The target is a Nitrosopumilus output domain-containing protein from Thermoprotei, possibly just one domain of it: MLEVTATDPCKEVLGKHEDVRLGVAKLLNSIAPWLFQVLNFHFKMKLGKDIVTLLINSPKEFYEALTKIYGELGAEMLIEVLDKKLRELKLVESPTQTLTYIIKYGEDREEICKLLLKIAEKT

The starting design is a 94-residue minibinder: MSEEKLSLAEAVEDAFFRLILATLKVVKNDDKKFAKAMARFLKKLMEPAKEKTGLSEEEVNKLVKKAFDRAEKELENTPKGKIVKELKKEFDKV

Structure prediction before any mutation:
Amino acid sequence: MLEVTATDPCKEVLGKHEDVRLGVAKLLNSIAPWLFQVLNFHFKMKLGKDIVTLLINSPKEFYEALTKIYGELGAEMLIEVLDKKLRELKLVESPTQTLTYIIKYGEDREEICKLLLKIAEKT
Amino acid sequence: MSEEKLSLAEAVEDAFFRLILATLKVVKNDDKKFAKAMARFLKKLMEPAKEKTGLSEEEVNKLVKKAFDRAEKELENTPKGKIVKELKKEFDKV
């Protein structure tokens, strides 16, 4: 009988930090060239934070950082763009649960960790 | 302009063009608030573009304007093309 906790996605994300980083960078850059580098530049220069580290450790703080840098409408726009790309790649398929909701309200950390692993795998 | 700078200029223009198209795909209404927010976002991207490429602000601004023109042509005769026009106006204000 398989152990229920054998695959803790959030522990797996931490162990695969570099794979997750490469996947996130590739995903963002598939939307527009250099998008990952530009966003991370702003996170580092304006907040002193690495975008991938923040996304892994605290998706809600990641969203708050976007809001501080780009304003509420700008942050919503970026997350909706990301959500649309993820659906195009079939990494998000829920008709009712948006990426904006998951990130802003952060109640299901495991779902975010599972998504990050899927992103890393699809690179 | 050197061959290296011309290649970087083309890459910057293409990056802004693709980003403009991507953001327009999530537009739900012809809303001036959306155009204003997008213009502010795009203006903020000029700084890292200058840092990455060594291009002047004037050179990057010209490339963003070309990206708007490409997006407007791509979306010609659509409601989203009108949003690009508003976006260009808002970009010049900020």

Two binder helices lie across a largely helical site. The first reaches from target Ala32, Pro33 and Trp34 to Val81 and Lys84, while the second covers target Val38, Phe41, His42, Tyr70 and Met77. All structures and binding outcomes here are computed predictions, not experimental measurements. Each trial edits the parent, meaning the best design so far.

Problem 1. Binder Arg18 touches target Ala32 and Pro33, binder Phe41 rests on target Tyr70, Met77 and Leu78, and binder Glu51 meets the target's own Phe41. What does R18M+F41M+E51Q do?

Solution. It ranks far lower, and the parent stays. The variant cannot be placed reliably on the target, so contacts cannot explain the drop.

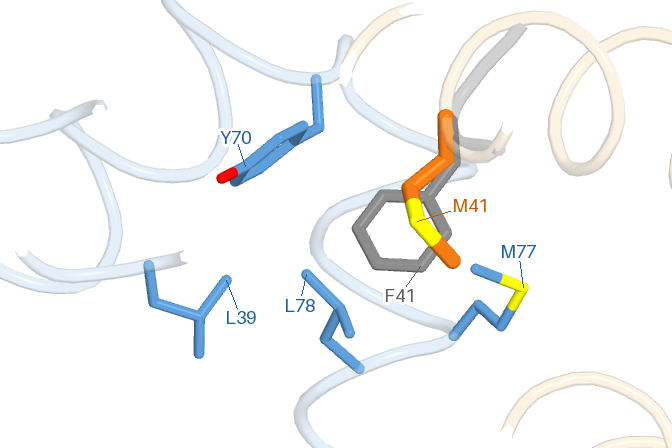
F41M, overlaid on the parent's pose near target Tyr70, Met77 and Leu78, with the old side chain gray, the new one orange and target residues blue. Each close-up shows one of several predicted models, with close polar atoms joined by dashes; the discussion ignores those that don't recur across predictions.

Problem 2. Binder Ala15 touches target Pro33, while binder Pro48 sits against target Val38, Phe41 and His42. Binder Glu51 shares that phenylalanine. How does A15I+P48S+E51W fare?

Solution. It is predicted to bind far worse and is dropped. The binder sits differently: Ile15 meets target Leu73, Gly74 and Met77, Ser48 hydrogen-bonds to target Glu80 and the Met77 backbone, and Trp51 has no lasting partner. The edits probably spoil the original fit.

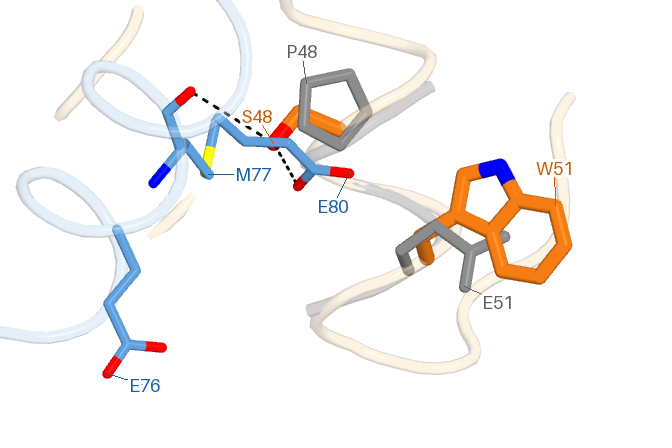
P48S+E51W near target Glu76, Met77 and Glu80, with the parent overlaid on the new pose.

Problem 3. Binder Lys52 lies against target Trp34. What follows from K52M?

Solution. Predicted affinity is higher, and this becomes the parent. Met52 keeps target Trp34 and adds Gln37 and Val38, while binder Ala15 also reaches Trp34. An uncharged, flexible chain likely suits this mostly nonpolar patch better than lysine.

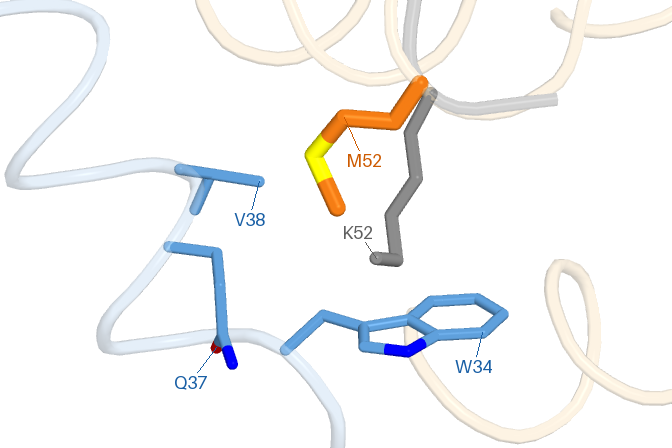
K52M beside target Trp34, Gln37 and Val38.

Problem 4. Binder Leu19 touches target Ala32 and Leu35, binder Phe41 covers target Tyr70, Met77 and Leu78, and binder Glu51 meets target Phe41. Where does L19H+F41V+E51D rank?

Solution. It ranks about level, so the parent stays. His19 adds a hydrogen bond to the target's Pro33 backbone, Val41 trades target Met77 for Gly74, and Asp51 keeps its partner. Gains and losses may cancel, but binder position 41 apparently needs no ring.

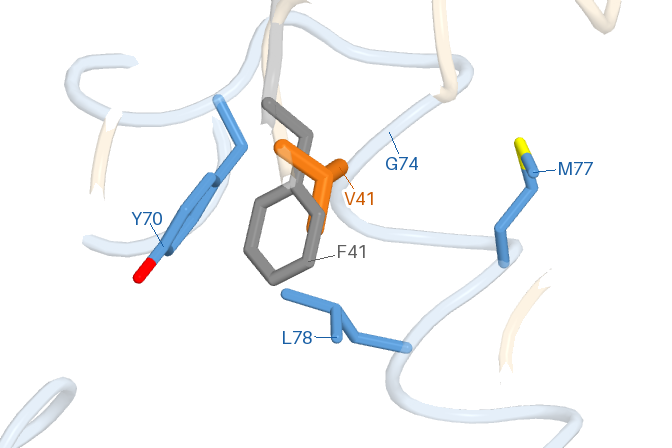
F41V among target Tyr70, Gly74, Met77 and Leu78.

Problem 5. Binder Ala15 touches target Pro33 and Trp34, and binder Thr23 touches target Met77. Binder Lys44 lies along target Ile69 and Tyr70, with a backbone hydrogen bond to His42. What comes of A15I+T23V+K44Y?

Solution. It underperforms in silico and is set aside. Ile15 and Val23 keep their partners, but Tyr44 retains only target Tyr70. Binder Met52 also leaves target Trp34. These losses may outweigh a new salt bridge between binder Glu47 and target Lys46.

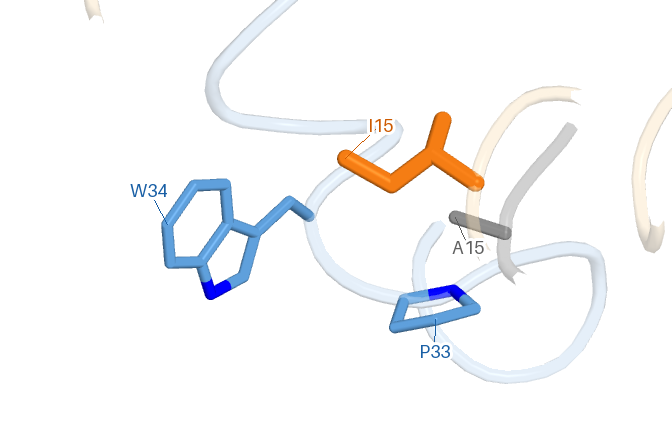
A15I beside target Pro33 and Trp34.

Problem 6. On the binder's second helix, Phe41 contacts target Tyr70, Met77 and Leu78; Lys44 contacts target His42, Ile69 and Tyr70; and Leu45 contacts target Val38. How does F41I+K44F+L45F compare?

Solution. It is predicted to bind better and becomes the parent. Ile41 fits against target Tyr70, Gly74 and Leu78. Phe44 keeps the lysine's contacts, including the backbone hydrogen bond, and adds packing against target His42 and Lys46. Phe45 spans target Trp34, Leu35 and Val38. Broader nonpolar coverage is a plausible reason, though no single edit can take the credit.

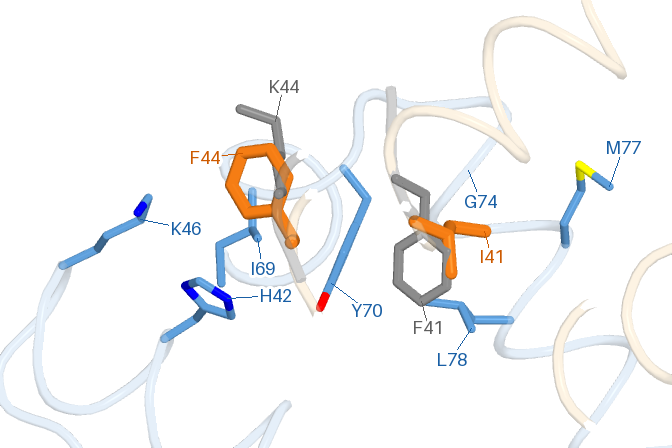
F41I+K44F with target His42, Lys46, Ile69, Tyr70 and Leu78.

Problem 7. Binder Leu8, Ala15 and Arg18 touch target Trp34, Pro33 and Ala32, respectively. What is the effect of L8F+A15G+R18G?

Solution. Predicted affinity is lower, and the parent stays. Phe8 still meets target Trp34, but binder Val12 and Thr53 lose it, and both glycines merely graze the target. Glycine removes packing surface and may also loosen the helix.

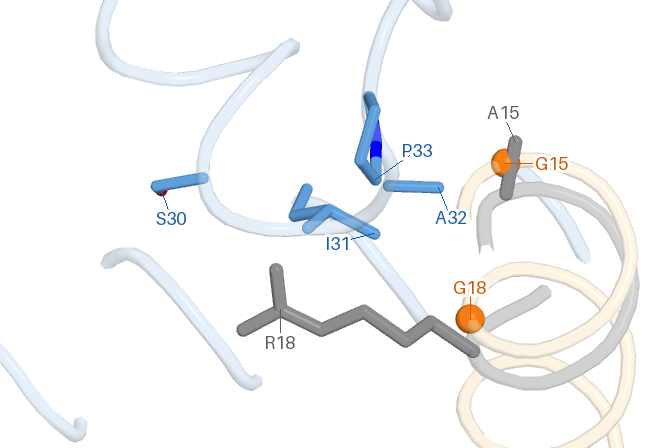
A15G+R18G near target Ile31, Ala32 and Pro33.

Problem 8. Binder Met52 now rests on target Trp34 and Gln37. What happens with M52P?

Solution. The variant ranks lower and is dropped. Pro52 makes no lasting contact, and binder Thr53 loses target Trp34. Proline probably lacks the reach and, having no backbone NH, may disturb this end of the helix.

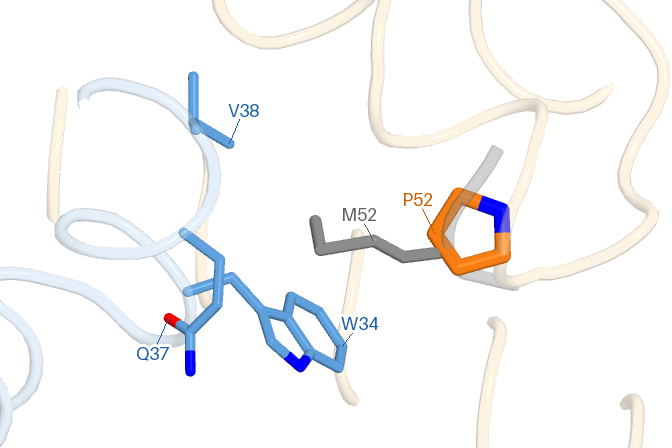
M52P near target Trp34, Gln37 and Val38.

Problem 9. Binder Ile41 sits against target Tyr70, Gly74 and Leu78. How does I41T fare?

Solution. It is predicted to bind far worse, so isoleucine stays. Thr41 loses target Gly74, and neighbouring binder Arg40 lets go of target Ile69 and Tyr70. Since similarly sized valine is tolerated in trial 4, albeit with other edits, the likely cost is a hydroxyl in a nonpolar setting.

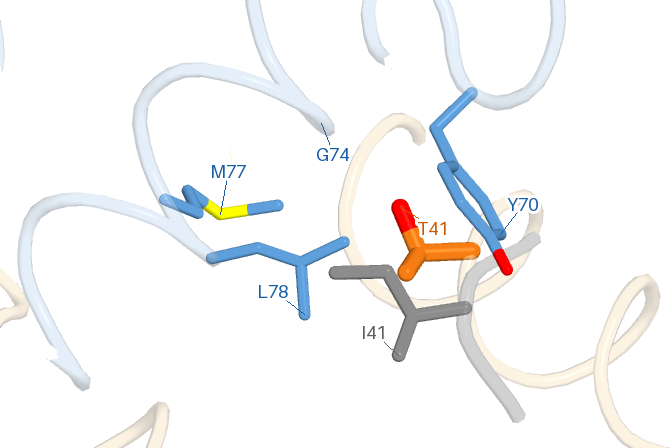
I41T among target Tyr70, Gly74, Met77 and Leu78.

Problem 10. Binder Leu8 touches target Trp34, and binder Phe45 covers target Trp34, Leu35 and Val38. Binder Arg40 leans on target Tyr70 and hydrogen-bonds to the Lys68 and Ile69 backbone. What does L8E+R40G+F45I do?

Solution. It underperforms the parent in silico and is not kept. Glu8 and Gly40 hold no stable contacts, and Ile45 reaches only target Val38. Lost hydrogen bonds and thinner packing around target Trp34 could both contribute.

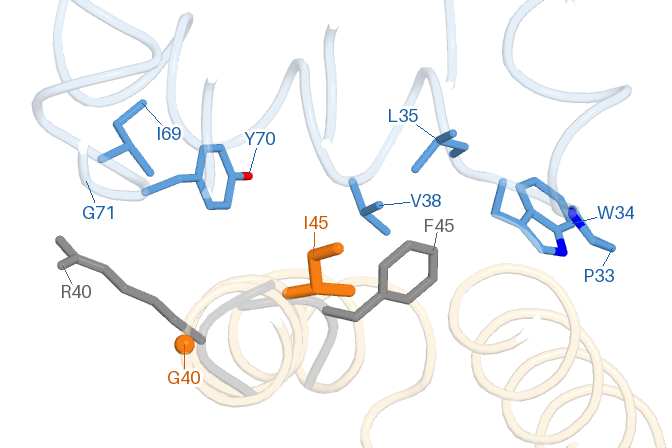
R40G+F45I with target Trp34, Leu35, Val38, Ile69 and Tyr70.

Problem 11. In a binder loop, Lys28 forms a salt bridge with target Glu80. Binder Ala37 touches target Leu73, and binder Ile41 meets target Tyr70, Gly74 and Leu78. Where does K28S+A37M+I41M rank?

Solution. It ranks far lower and is discarded. With no dependable binding geometry, the cause is unclear. Both trials with binder Met41 end this way, but neither isolates it.

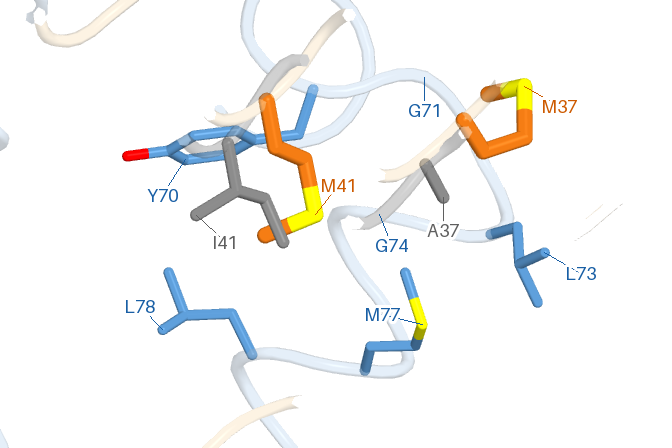
A37M+I41M near target Tyr70, Leu73, Gly74 and Leu78.

Problem 12. Binder Pro48 nestles against target Val38, Phe41 and His42. What follows from P48Y?

Solution. Predicted affinity is far lower, so proline stays. Tyr48 gains target Trp34 and Gln37 but loses His42, while binder Leu8 and Ala11 come off Trp34. The large ring probably disrupts the seating of both helices.

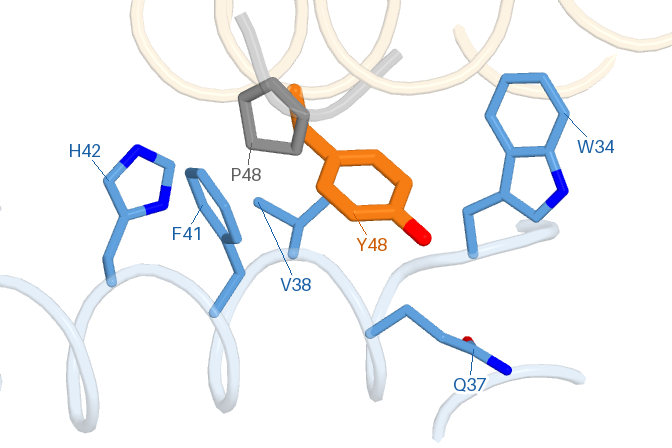
P48Y with target Trp34, Gln37, Val38, Phe41 and His42.

Problem 13. Binder Phe44 contacts target His42, Lys46, Ile69 and Tyr70; binder Phe45 contacts target Trp34, Leu35 and Val38; and binder Glu47 contacts target Phe41. How does F44L+F45M+E47Y compare?

Solution. It is predicted to bind about as well, and the parent stays. Leu44 loses only target Lys46, Met45 keeps just target Val38, and Tyr47 remains on target Phe41. Other nonpolar chains can apparently replace the two rings, unless the tyrosine offsets a loss.

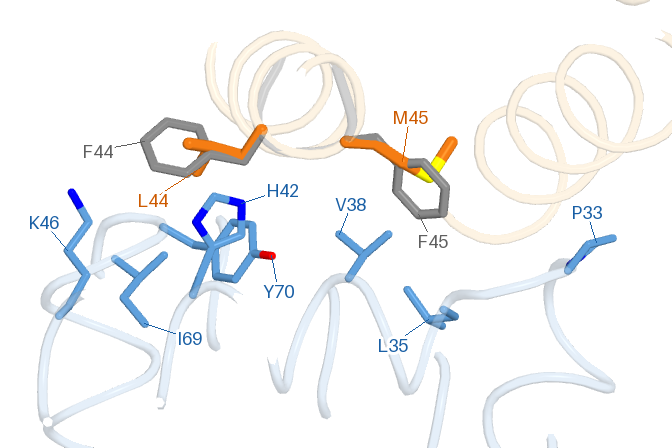
F44L+F45M near target Val38, His42, Lys46, Ile69 and Tyr70.

Problem 14. Binder Ala15 rests on target Pro33. What comes of A15W?

Solution. It underperforms by a wide margin in silico and is dropped. No trustworthy placement emerges, so contacts offer no explanation, though tryptophan may simply be too large here.

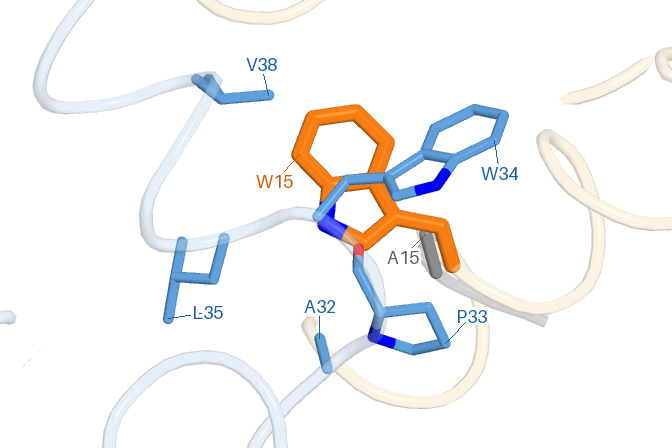
A15W near target Ala32, Pro33, Trp34 and Leu35.

Problem 15. Binder Glu51 now only brushes target Phe41. What does E51Q do?

Solution. Predicted affinity is essentially unchanged, and the parent stays. Gln51 settles against that ring, while binder Val26 loses target Lys84. The charge at position 51 seems unimportant, which suggests the drop in trial 1 involves the other edits.

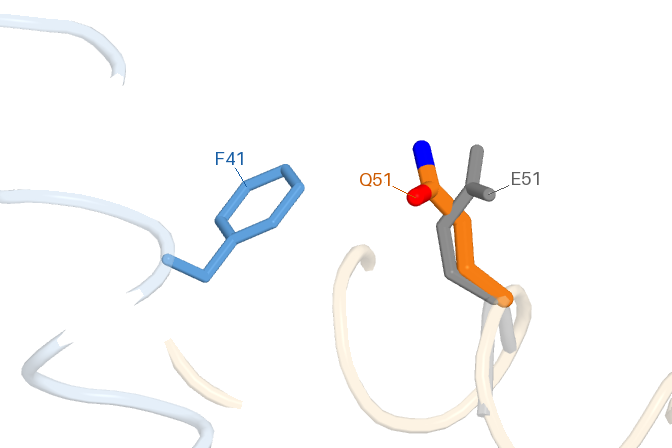
E51Q beside target Phe41.

Problem 16. Binder Leu8 touches target Trp34; binder Val26 touches target Met77, Glu80, Val81 and Lys84; and binder Phe34 touches target Leu73 and Met77. How does L8R+V26I+F34M fare?

Solution. It ranks far lower and is not kept. Its position on the target is too uncertain for contacts to show which edit matters.

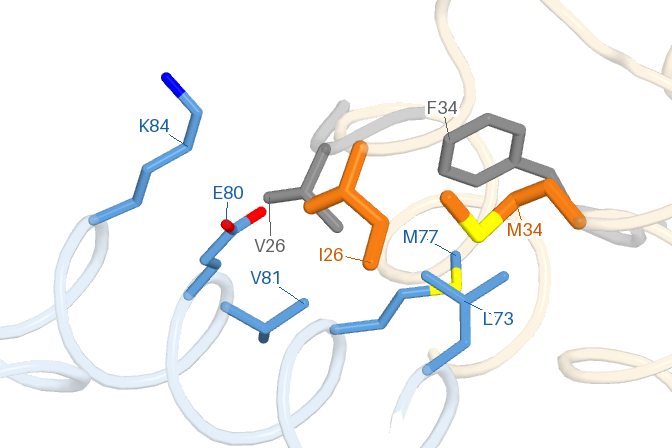
V26I+F34M, overlaid on the parent's pose near target Leu73, Met77, Glu80, Val81 and Lys84.

The best design overall comes from trial 6 and carries F41I+K44F+L45F+K52M. Its interface is confidently modelled, and it is predicted to bind far better than the start: MSEEKLSLAEAVEDAFFRLILATLKVVKNDDKKFAKAMARILKFFMEPAKEMTGLSEEEVNKLVKKAFDRAEKELENTPKGKIVKELKKEFDKV

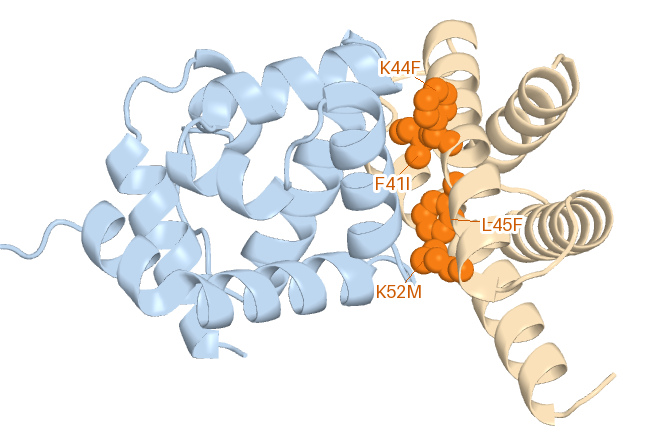
The whole final complex, with the target pale blue, the binder pale orange and side chains that differ from the start as orange spheres.

Against this target, the predictions favor a nonpolar face on the binder's second helix: isoleucine at 41 against target Tyr70, Gly74 and Leu78, sizeable hydrophobic chains at 44 and 45 over target His42 and Val38, and methionine at 52 beside target Trp34. They favor keeping compact Ala15 and Pro48 in the binder, while position 51 is more forgiving. The best design also keeps binder Leu8 on target Trp34, binder Val26 and Phe34 on target Met77, and the polar links of binder Lys28 and Arg40, though none is tested alone. The predictions disfavor threonine at binder position 41, bulky rings at 15 or 48, and proline at 52, and give more tentative warnings against helical glycines and a charge at 8.